The starting design is an antibody Fv directed at a flagellar protein from Rhizobiaceae, or possibly one domain of it.

Target: MTGILNHLLGRSRRTLMAAAGAALMLAMPGAFAQDVTAPPAENAAANEVQQFCTNIADAARDQRYLLQRKELETLQASVDERIATLEKRRAEYEDWLKRRNDFLKQAELGLVDIYKTMKPDAAAGKLEMVRPEIAAAIVMKLPPRQSSLILSEMSDEKAAVLTNIISSASDPNTSKEPS

Starting design: VH: QVQLVQSGAEVKKPGSSVKVSCKASGYIISFYITHWVRQAPGQGLEWIGYIVPIVFLDEYNQKFKDKATITADESTNTAYMELSSLRSEDTAVYYCARMNEILFYWGQGTLVTVSS VL: DIQMTQSPSTLSASVGDRVTITCSASSSVDYLHWYQQKPGKAPKLLIYTASNLASGVPARFSGSGSGTEFTLTISSLQPDDFATYYCHQTYGNTHTFGQGTKVEVK

Co-folded model of the target and the binder:
């Protein structure tokens, strides 16, 4: 019996030395350490129970913090993605606004020619359906006689809006950024 | 790189309809005048009409007023021309174009063949 | 609608010839343009607003005229210039093309 045990222990010690190293890394480092380091006998049971409860509570708290951290990181990534999407859309709108403004400054001659030859009452009706900035840019580039005839055929409210935009665009002090 | 890319050739029977697409790239179609022009085999160019989306205008050559319908889809940056009640004399290459006094961009053309 | 008449309808010429094509409108137009078209191809702009050379067009092409009478000139015809030429008018952004002038090898 002793020879077989010594042979098994001899192999198991070399295997246990490698496995004990791996077992300490794999098994349960905290639990083994607490059993080995028990304090004086009167306090040993109370200390063992307290250390066991503390170890479980710490492990549970550590797991909860890890999950909360993962959730916060996921939320952070989602917020960052939404911010990037909003910034992309803002940049697209700013580019659209720049292209629209460049169009208004350069005014398509074909478009001006359309309204130049249109009957003033028809032109007024169509321009009332158009965004005021665009309508104003067209009217500003028309011959003054045609512009005044068109404005006279518009509703008083819409004509006043266009006149205000035209006056602001013509004034060097108000033609800059919002003042 | 302003470019107009039209849909492929179509073969149609008399009495049917066809819708030709014209996808714009390098600019926003809504701000510009898009024209349609056709050319029958061995014939000259004929202007069909235009659309100007930003001001809600379209205009047609009187010859095509009851034949063609020009539309635009701002979300896909694409203009369309639909021809109805097709007849053999509607066989032609159909072009979309963006034109003003100094800029002239043409699509590659779409052959529409109407045969019985 | 404004009628556009090109002259001649067909023109036979040799390489090196000076070629002149005229375009006549029934009334004054806002703008007049000239195009070149080869078989199976879309029209190519040559001249815009009567006299301005389009980008990438050889200097041998020129345009002149105003009101109702307009001229496209090729100062020295090249092999690449055998094609059909169209004038194109706009008025109130309505459009009319001339019937075309075919320039062919003599």
């Amino acid at each position: 019996m002793t020879g077989i045990l010594n042979h098994l222990l001899g192999r198991s010690r070399r295997t246990l030395m490698a496995a004990a190293g791996a077992a300490l890394m794999l098994a349960m480092p905290g639990a083994f350490a607490q059993d080995v380091t028990a304090p004086p006998a009167e306090n040993a049971a109370a200390n063992e129970v307290q250390q066991f409860c503390t170890n479980i509570a710490d492990a549970a708290r550590d797991q909860r913090y890890l999950l909360q951290r993962k959730e916060l990181e996921t939320l952070q990534a989602s917020v960052d993605e939404r911010i990037a999407t909003l910034e992309k859309r803002r940049a697209e709108y700013e580019d659209w606004l720049k292209r629209r403004n460049d169009f208004l400054k350069q005014a398509e001659l074909g478009l001006v020619d359309i309204y130049k030859t249109m009957k003033p009452d028809a032109a007024a009706g169509k321009l009332e359906m158009v965004r005021p900035e665009i309508a104003a840019a067209i009217v500003m580039k028309l011959p003054p006689r045609q512009s005044s005839l068109i404005l006279s055929e518009m509703s008083d409210e819409k004509a006043a809006v266009l006149t205000n935009i035209i006056s602001s665009a013509s004034d060097p002090n108000t033609s800059k950024e919002p003042s | 790189q302003v470019q107009l890319v039209q849909s492929g050739a179509e073969v149609k029977k008399p009495g049917s309809s066809v819708k030709v697409s014209c996808k714009a790239s390098g600019y926003i179609i809504s701000f510009y005048i898009t024209h349609w022009v056709r050319q029958a085999p061995g014939q000259g160019l004929e202007w069909i009409g235009y659309i100007v989306p930003i001001v809600f205008l379209d205009e047609y050559n009187q010859k095509f007023k009851d034949k063609a319908t020009i539309t635009a889809d701002e979300s896909t940056n694409t203009a369309y021309m639909e021809l109805s009640s097709l007849r053999s004399e509607d066989t032609a290459v159909y072009y979309c174009a963006r034109m003003n006094e100094i800029l002239f961009y043409w699509g590659q053309g779409t052959l529409v063949t109407v045969s019985s | 609608d404004i009628q556009m008449t090109q002259s001649p309808s067909t023109l036979s010429a040799s390489v090196g010839d000076r070629v002149t094509i005229t375009c006549s409108a029934s009334s004054s137009v806002d703008y007049l343009h000239w195009y070149q078209q080869k078989p199976g191809k879309a029209p190519k702009l040559l001249i815009y607003t009567a006299s301005n050379l389009a980008s990438g067009v050889p200097a041998r092409f020129s345009g002149s005229g105003s009101g109702t009478e307009f001229t496209l000139t090729i100062s020295s015809l090249q092999p690449d210039d055998f094609a059909t030429y169209y004038c194109h008018q706009t008025y109130g952004n309505t459009h009319t093309f001339g019937q075309g002038t075919k320039v062919e090898v003599k």

Binder residues carry H: for the heavy chain or L: for the light, and target residues have no prefix. Numbering is sequential along each chain. Every structure and effect here is predicted by a model, and none has been checked by experiment.

The Fv sits on a largely helical, nonpolar surface. In CDR-H1, H:Phe31 touches Arg100, and H:Ile33 touches Gly110 and Ile114. CDR-H2 covers a patch including Leu111, Ile114, Val130 and Ile134. H:Glu101 in CDR-H3 meets Leu109, while L:Asn93 in CDR-L3 reaches Ile114. Each mutant is compared with its parent, the best design so far.

## Mutant 1

Problem: H:Phe31 lies against Arg100. What does H:Phe31Glu do?

Solution: Predicted affinity falls sharply, and no reliable binding pose emerges. An acid might seem to suit arginine, but the ring's broad packing surface probably matters more.

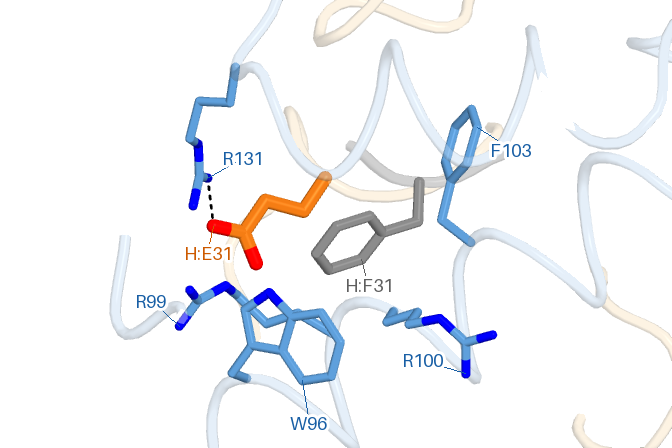
H:Phe31Glu near Trp96, Arg99, Arg100 and Phe103, with the old side chain gray, the new orange and target residues blue. The close-ups each come from a single predicted structure, whose polar contacts are dashed; the text counts only contacts that most of the models share.

## Mutant 2

Problem: H:Leu57 in CDR-H2 contacts Tyr115, Met118 and Lys126. How does H:Leu57Arg fare?

Solution: It is strongly disfavored by the calculation, which cannot place the Fv with confidence. Arginine likely brings positive charge into nonpolar surroundings, close to Lys126.

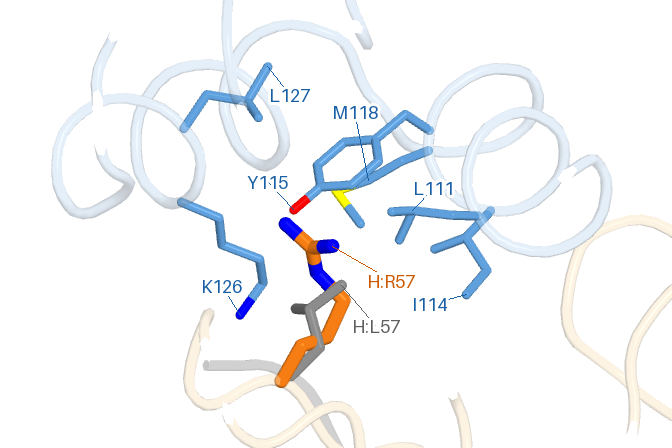
H:Leu57Arg, overlaid on the parent's pose, near Tyr115, Met118 and Lys126.

## Mutant 3

Problem: H:Tyr50 in CDR-H2 touches Ile114, and H:Glu101 touches Leu109. What follows from H:Tyr50Leu with H:Glu101Arg?

Solution: The pair is superior by the score and becomes the parent. H:Arg101 keeps the Leu109 contact and forms a salt bridge with Asp113, while H:Leu50 makes no lasting contact. L:Tyr31 gains Asp113, and H:Leu57 loses Met118. Reversing a charge near a target acid plausibly helps, though neither replacement is tested alone.

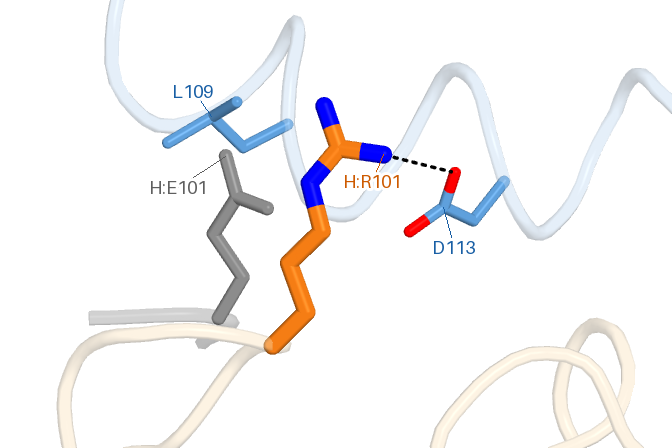
H:Glu101Arg beside Leu109 and Asp113.

## Mutant 4

Problem: L:Asn93 rests on Ile114. Does the shorter side chain of L:Asn93Ser make a difference?

Solution: Predicted affinity rises, and the replacement is carried forward. Serine still touches Ile114, and CDR-L1 gains hydrogen bonds from L:Asp30 to Thr117 and from L:Tyr31 to Asp113 and Lys116. The smaller residue may let that neighboring loop settle against the target.

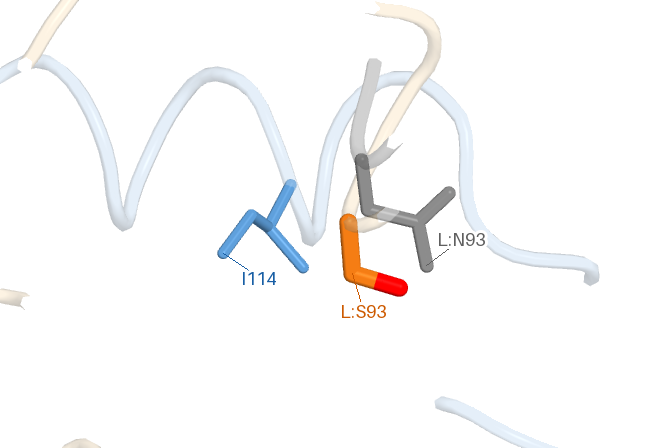
L:Asn93Ser next to Ile114.

## Mutant 5

Problem: H:Val52 in CDR-H2 meets Leu111, and L:Tyr91 in CDR-L3 meets Thr117. What happens with H:Val52Phe plus L:Tyr91Leu?

Solution: They are predicted to destabilize the complex greatly, leaving its arrangement uncertain. Phenylalanine may crowd Leu111, or leucine may fail to replace the tyrosine's packing; the effects cannot be separated.

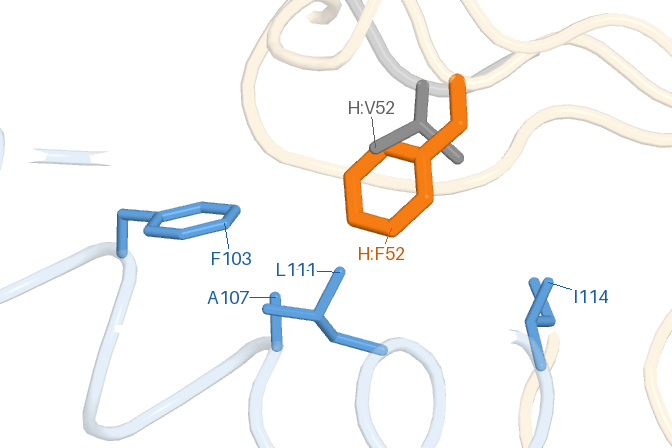
H:Val52Phe near Phe103, Ala107, Leu111 and Ile114.

## Mutant 6

Problem: H:Asn100 in CDR-H3 hydrogen-bonds to Glu108, as L:Tyr31 does to Asp113 and Lys116. How does H:Asn100Arg with L:Tyr31Leu compare?

Solution: This mutant is far inferior by the score and has no dependable pose. Leucine cannot make tyrosine's hydrogen bonds, and arginine may be too long for asparagine's place. Either could be responsible.

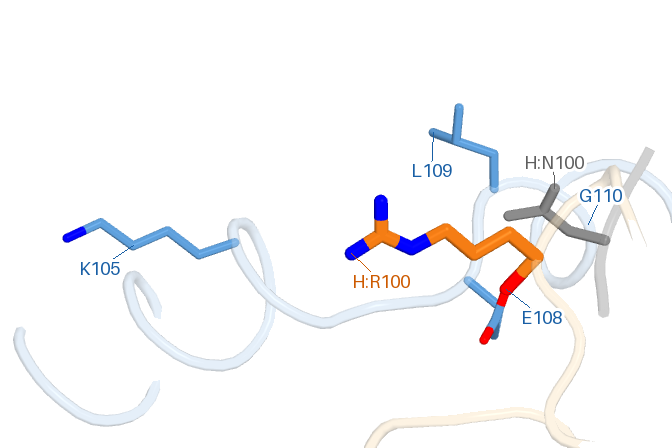
H:Asn100Arg near Lys105, Glu108 and Leu109.

## Mutant 7

Problem: H:Ile54 in CDR-H2 leans on Ile134. What does the ring of H:Ile54Phe bring?

Solution: Predicted affinity falls. The ring keeps Ile134 and adds Trp96 and Phe103, but the Fv shifts: H:Ile28 and H:Phe31 lose Trp96, and H:Phe31 also loses Arg100. The new packing apparently comes at the expense of CDR-H1's original fit.

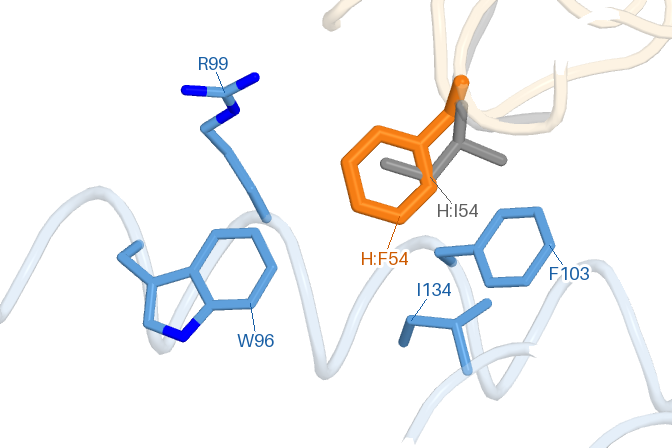
H:Ile54Phe among Trp96, Phe103 and Ile134.

## Mutant 8

Problem: H:Val52 contacts Leu111. What does adding a hydroxyl through H:Val52Thr do?

Solution: The score is essentially unchanged, and the parent stays. Threonine also contacts Leu111, suggesting that a valine-like shape is enough here despite the added polarity.

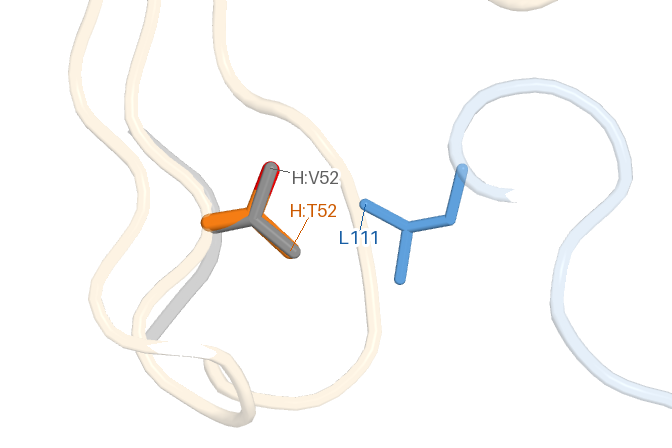
H:Val52Thr beside Leu111.

## Mutant 9

Problem: L:Tyr31 hydrogen-bonds to both Asp113 and Lys116. How is L:Tyr31Lys received?

Solution: The calculation disfavors it heavily. The lysine lies near Lys116 and L:Asp30 near Asp113, while CDR-H1 loses packing on Trp96 and Arg100. Like charges probably repel where neutral tyrosine could serve both partners.

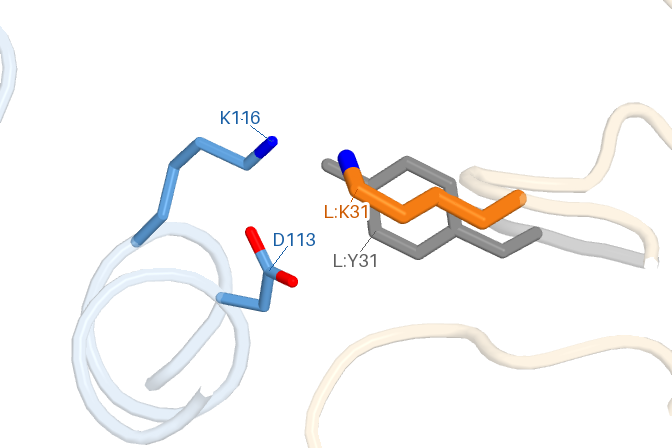
L:Tyr31Lys with Asp113 and Lys116.

## Mutant 10

Problem: H:Ile33 sits over Gly110. What is the effect of H:Ile33Thr?

Solution: It is inferior by the score. Threonine gains a hydrogen bond to Glu108, but the Gly110 contact goes, and L:Asp30 and L:Tyr91 lose Thr117. Glycine leaves room on the helix that isoleucine presumably fills better.

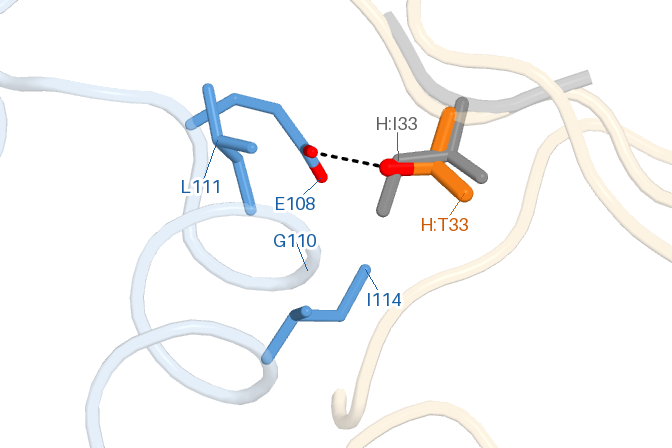
H:Ile33Thr near Glu108, Gly110 and Leu111.

## Mutant 11

Problem: H:Val52 touches Leu111, and H:Leu57 now touches Ile114 and Lys126. What comes of H:Val52Ile with H:Leu57Val?

Solution: Predicted affinity drops steeply, and no convincing pose is found. Both positions stay nonpolar, so shape is the likely cause, whether extra bulk at the first or lost reach at the second.

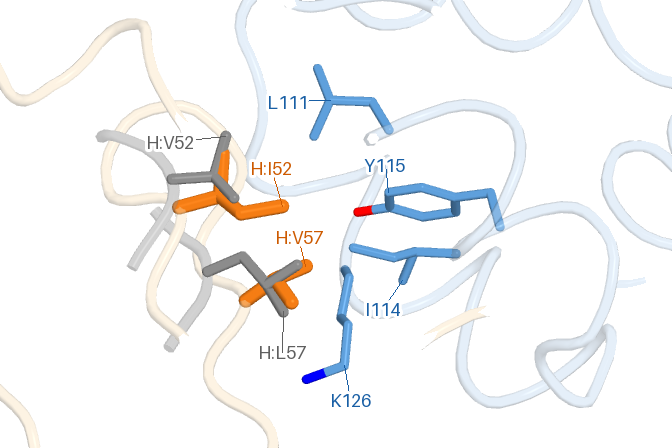
H:Val52Ile and H:Leu57Val near Leu111, Ile114 and Lys126.

## Mutant 12

Problem: H:Ile54 meets Ile134, and L:Tyr91 meets Thr117. How does H:Ile54Phe behave alongside L:Tyr91His?

Solution: The combination is disfavored by the calculation. Phenylalanine contacts Phe103 and Ile134, while histidine only grazes Thr117. CDR-H1 again loses packing on Trp96 and Arg100, as with H:Ile54Phe alone, which points to the phenylalanine and leaves histidine's share unclear.

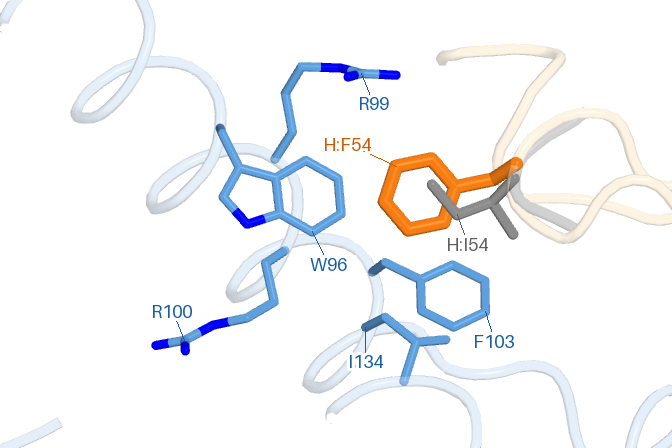
H:Ile54Phe with Trp96, Arg100, Phe103 and Ile134.

## Mutant 13

Problem: H:Tyr32 in CDR-H1 lies against Glu108. What does H:Tyr32Thr change?

Solution: It is predicted to destabilize the complex. Threonine merely brushes Gln106, and hydrogen bonds elsewhere to Glu108, Asp113 and Thr117 disappear, although H:Arg101 gains one to the Leu109 backbone. The short side chain probably lacks the ring's reach.

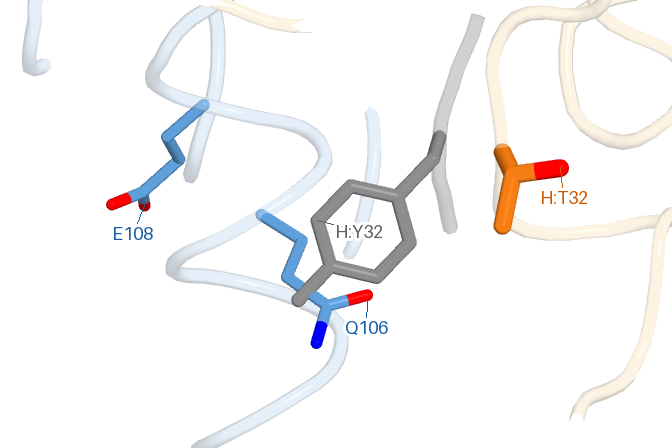
H:Tyr32Thr near Gln106 and Glu108.

## Mutant 14

Problem: H:Ser30 in CDR-H1 scarcely contacts Trp96. Does H:Ser30Asp matter?

Solution: The calculation favors this mutant, making it the parent. Aspartate hydrogen-bonds to Trp96, and the other contacts hold. Its carboxylate likely reaches the indole NH without requiring the Fv to move.

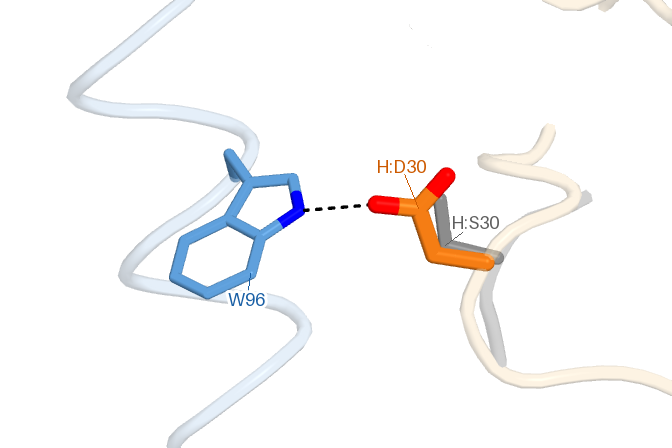
H:Ser30Asp beside Trp96.

## Mutant 15

Problem: H:Tyr32 still rests on Glu108. How does the nonpolar replacement H:Tyr32Leu perform?

Solution: It is far inferior by the score. Leucine finds no stable contact, and the Fv moves, bringing H:Phe56 onto Met129 and Val130 but pulling H:Ile28 and H:Asp30 off Trp96. Together with the threonine result, this suggests that tyrosine helps position the binder.

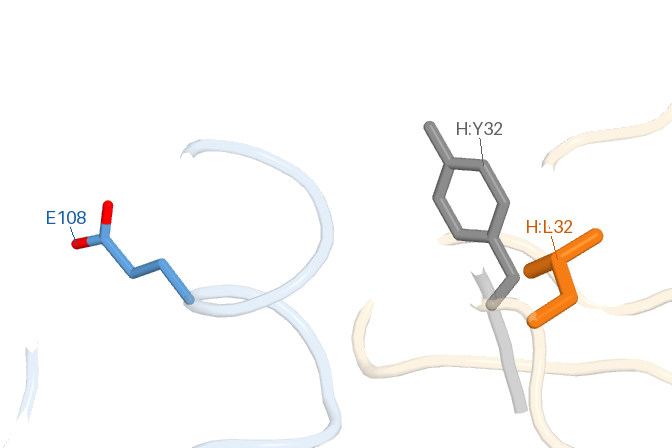
H:Tyr32Leu near Glu108.

## Mutant 16

Problem: H:Ile28 in CDR-H1 packs against Asp95, Trp96 and Arg99. What happens with H:Ile28Ser?

Solution: Predicted affinity falls. Serine makes only glancing contact with Arg99, and H:Asp30 loses its hydrogen bond to Trp96. Isoleucine's bulk probably braces this end of the loop, even among charged neighbors.

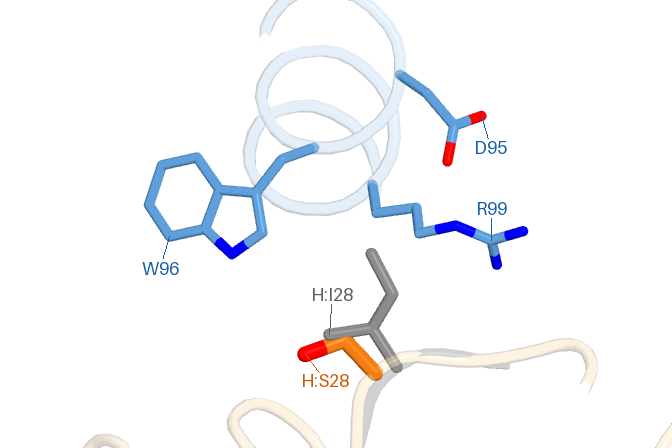
H:Ile28Ser with Asp95, Trp96 and Arg99.

## Mutant 17

Problem: H:Ile102 in CDR-H3 touches Leu109. What does H:Ile102Tyr do?

Solution: It is predicted to destabilize the complex severely. Tyrosine still touches Leu109, yet H:Ile28 loses Asp95 and Trp96, and H:Asp30 loses its hydrogen bond. The local contact does not explain this, though the larger ring may disturb the wider fit.

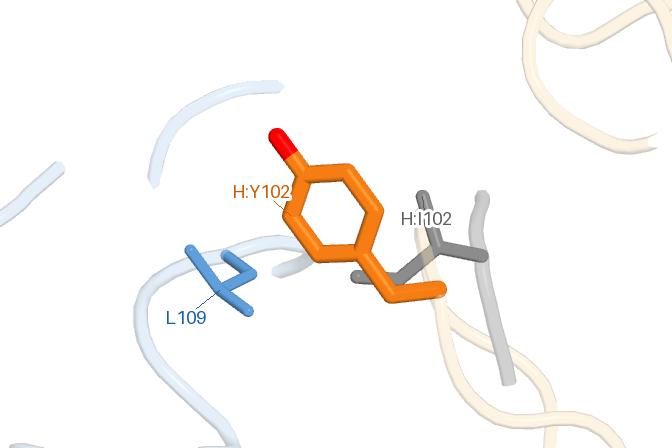
H:Ile102Tyr beside Leu109.

## What the target asks for

The best design is mutant 14, which carries H:Ser30Asp, H:Tyr50Leu, H:Glu101Arg and L:Asn93Ser. It is far superior to the start by the score, and its interface is predicted with moderate confidence.

Final design: VH: QVQLVQSGAEVKKPGSSVKVSCKASGYIIDFYITHWVRQAPGQGLEWIGLIVPIVFLDEYNQKFKDKATITADESTNTAYMELSSLRSEDTAVYYCARMNRILFYWGQGTLVTVSS VL: DIQMTQSPSTLSASVGDRVTITCSASSSVDYLHWYQQKPGKAPKLLIYTASNLASGVPARFSGSGSGTEFTLTISSLQPDDFATYYCHQTYGSTHTFGQGTKVEVK

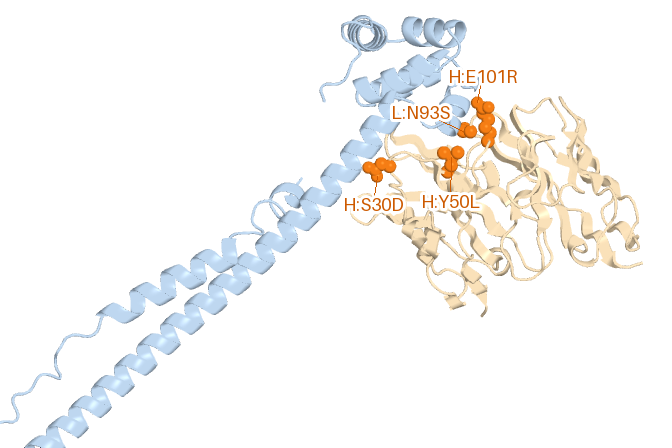
The final complex, with the target pale blue, the binder pale orange and the replaced side chains as orange spheres.

The predictions favor closely fitted packing from the heavy chain. That means aromatic H:Phe31 against Trp96, Arg99, Arg100 and Phe103, with H:Ile28 alongside and H:Tyr32 on Glu108. Aliphatic side chains suit the nonpolar stretch: H:Ile33 on Gly110, H:Ile54 on Ile134, H:Val55 on Leu111 and Val130, H:Leu57 on Ile114 and H:Ile102 on Leu109. At H:Val52, similarly shaped threonine does about as well.

Around this core, they favor matched polar partners: H:Asp30 for Trp96, H:Asn100 for Glu108, positive H:Arg101 for Asp113, and neutral L:Tyr31 spanning Asp113 and Lys116. Small L:Ser93 is preferred beside Ile114, while L:Asp30 and L:Tyr91 hold Thr117.

They disfavor the charges tried at H:Phe31, H:Leu57 and L:Tyr31, rings in place of H:Ile54 or H:Ile102, and smaller residues at H:Ile28, H:Tyr32 or H:Ile33. A new contact tends to be favored only when CDR-H1 keeps its hold on Trp96.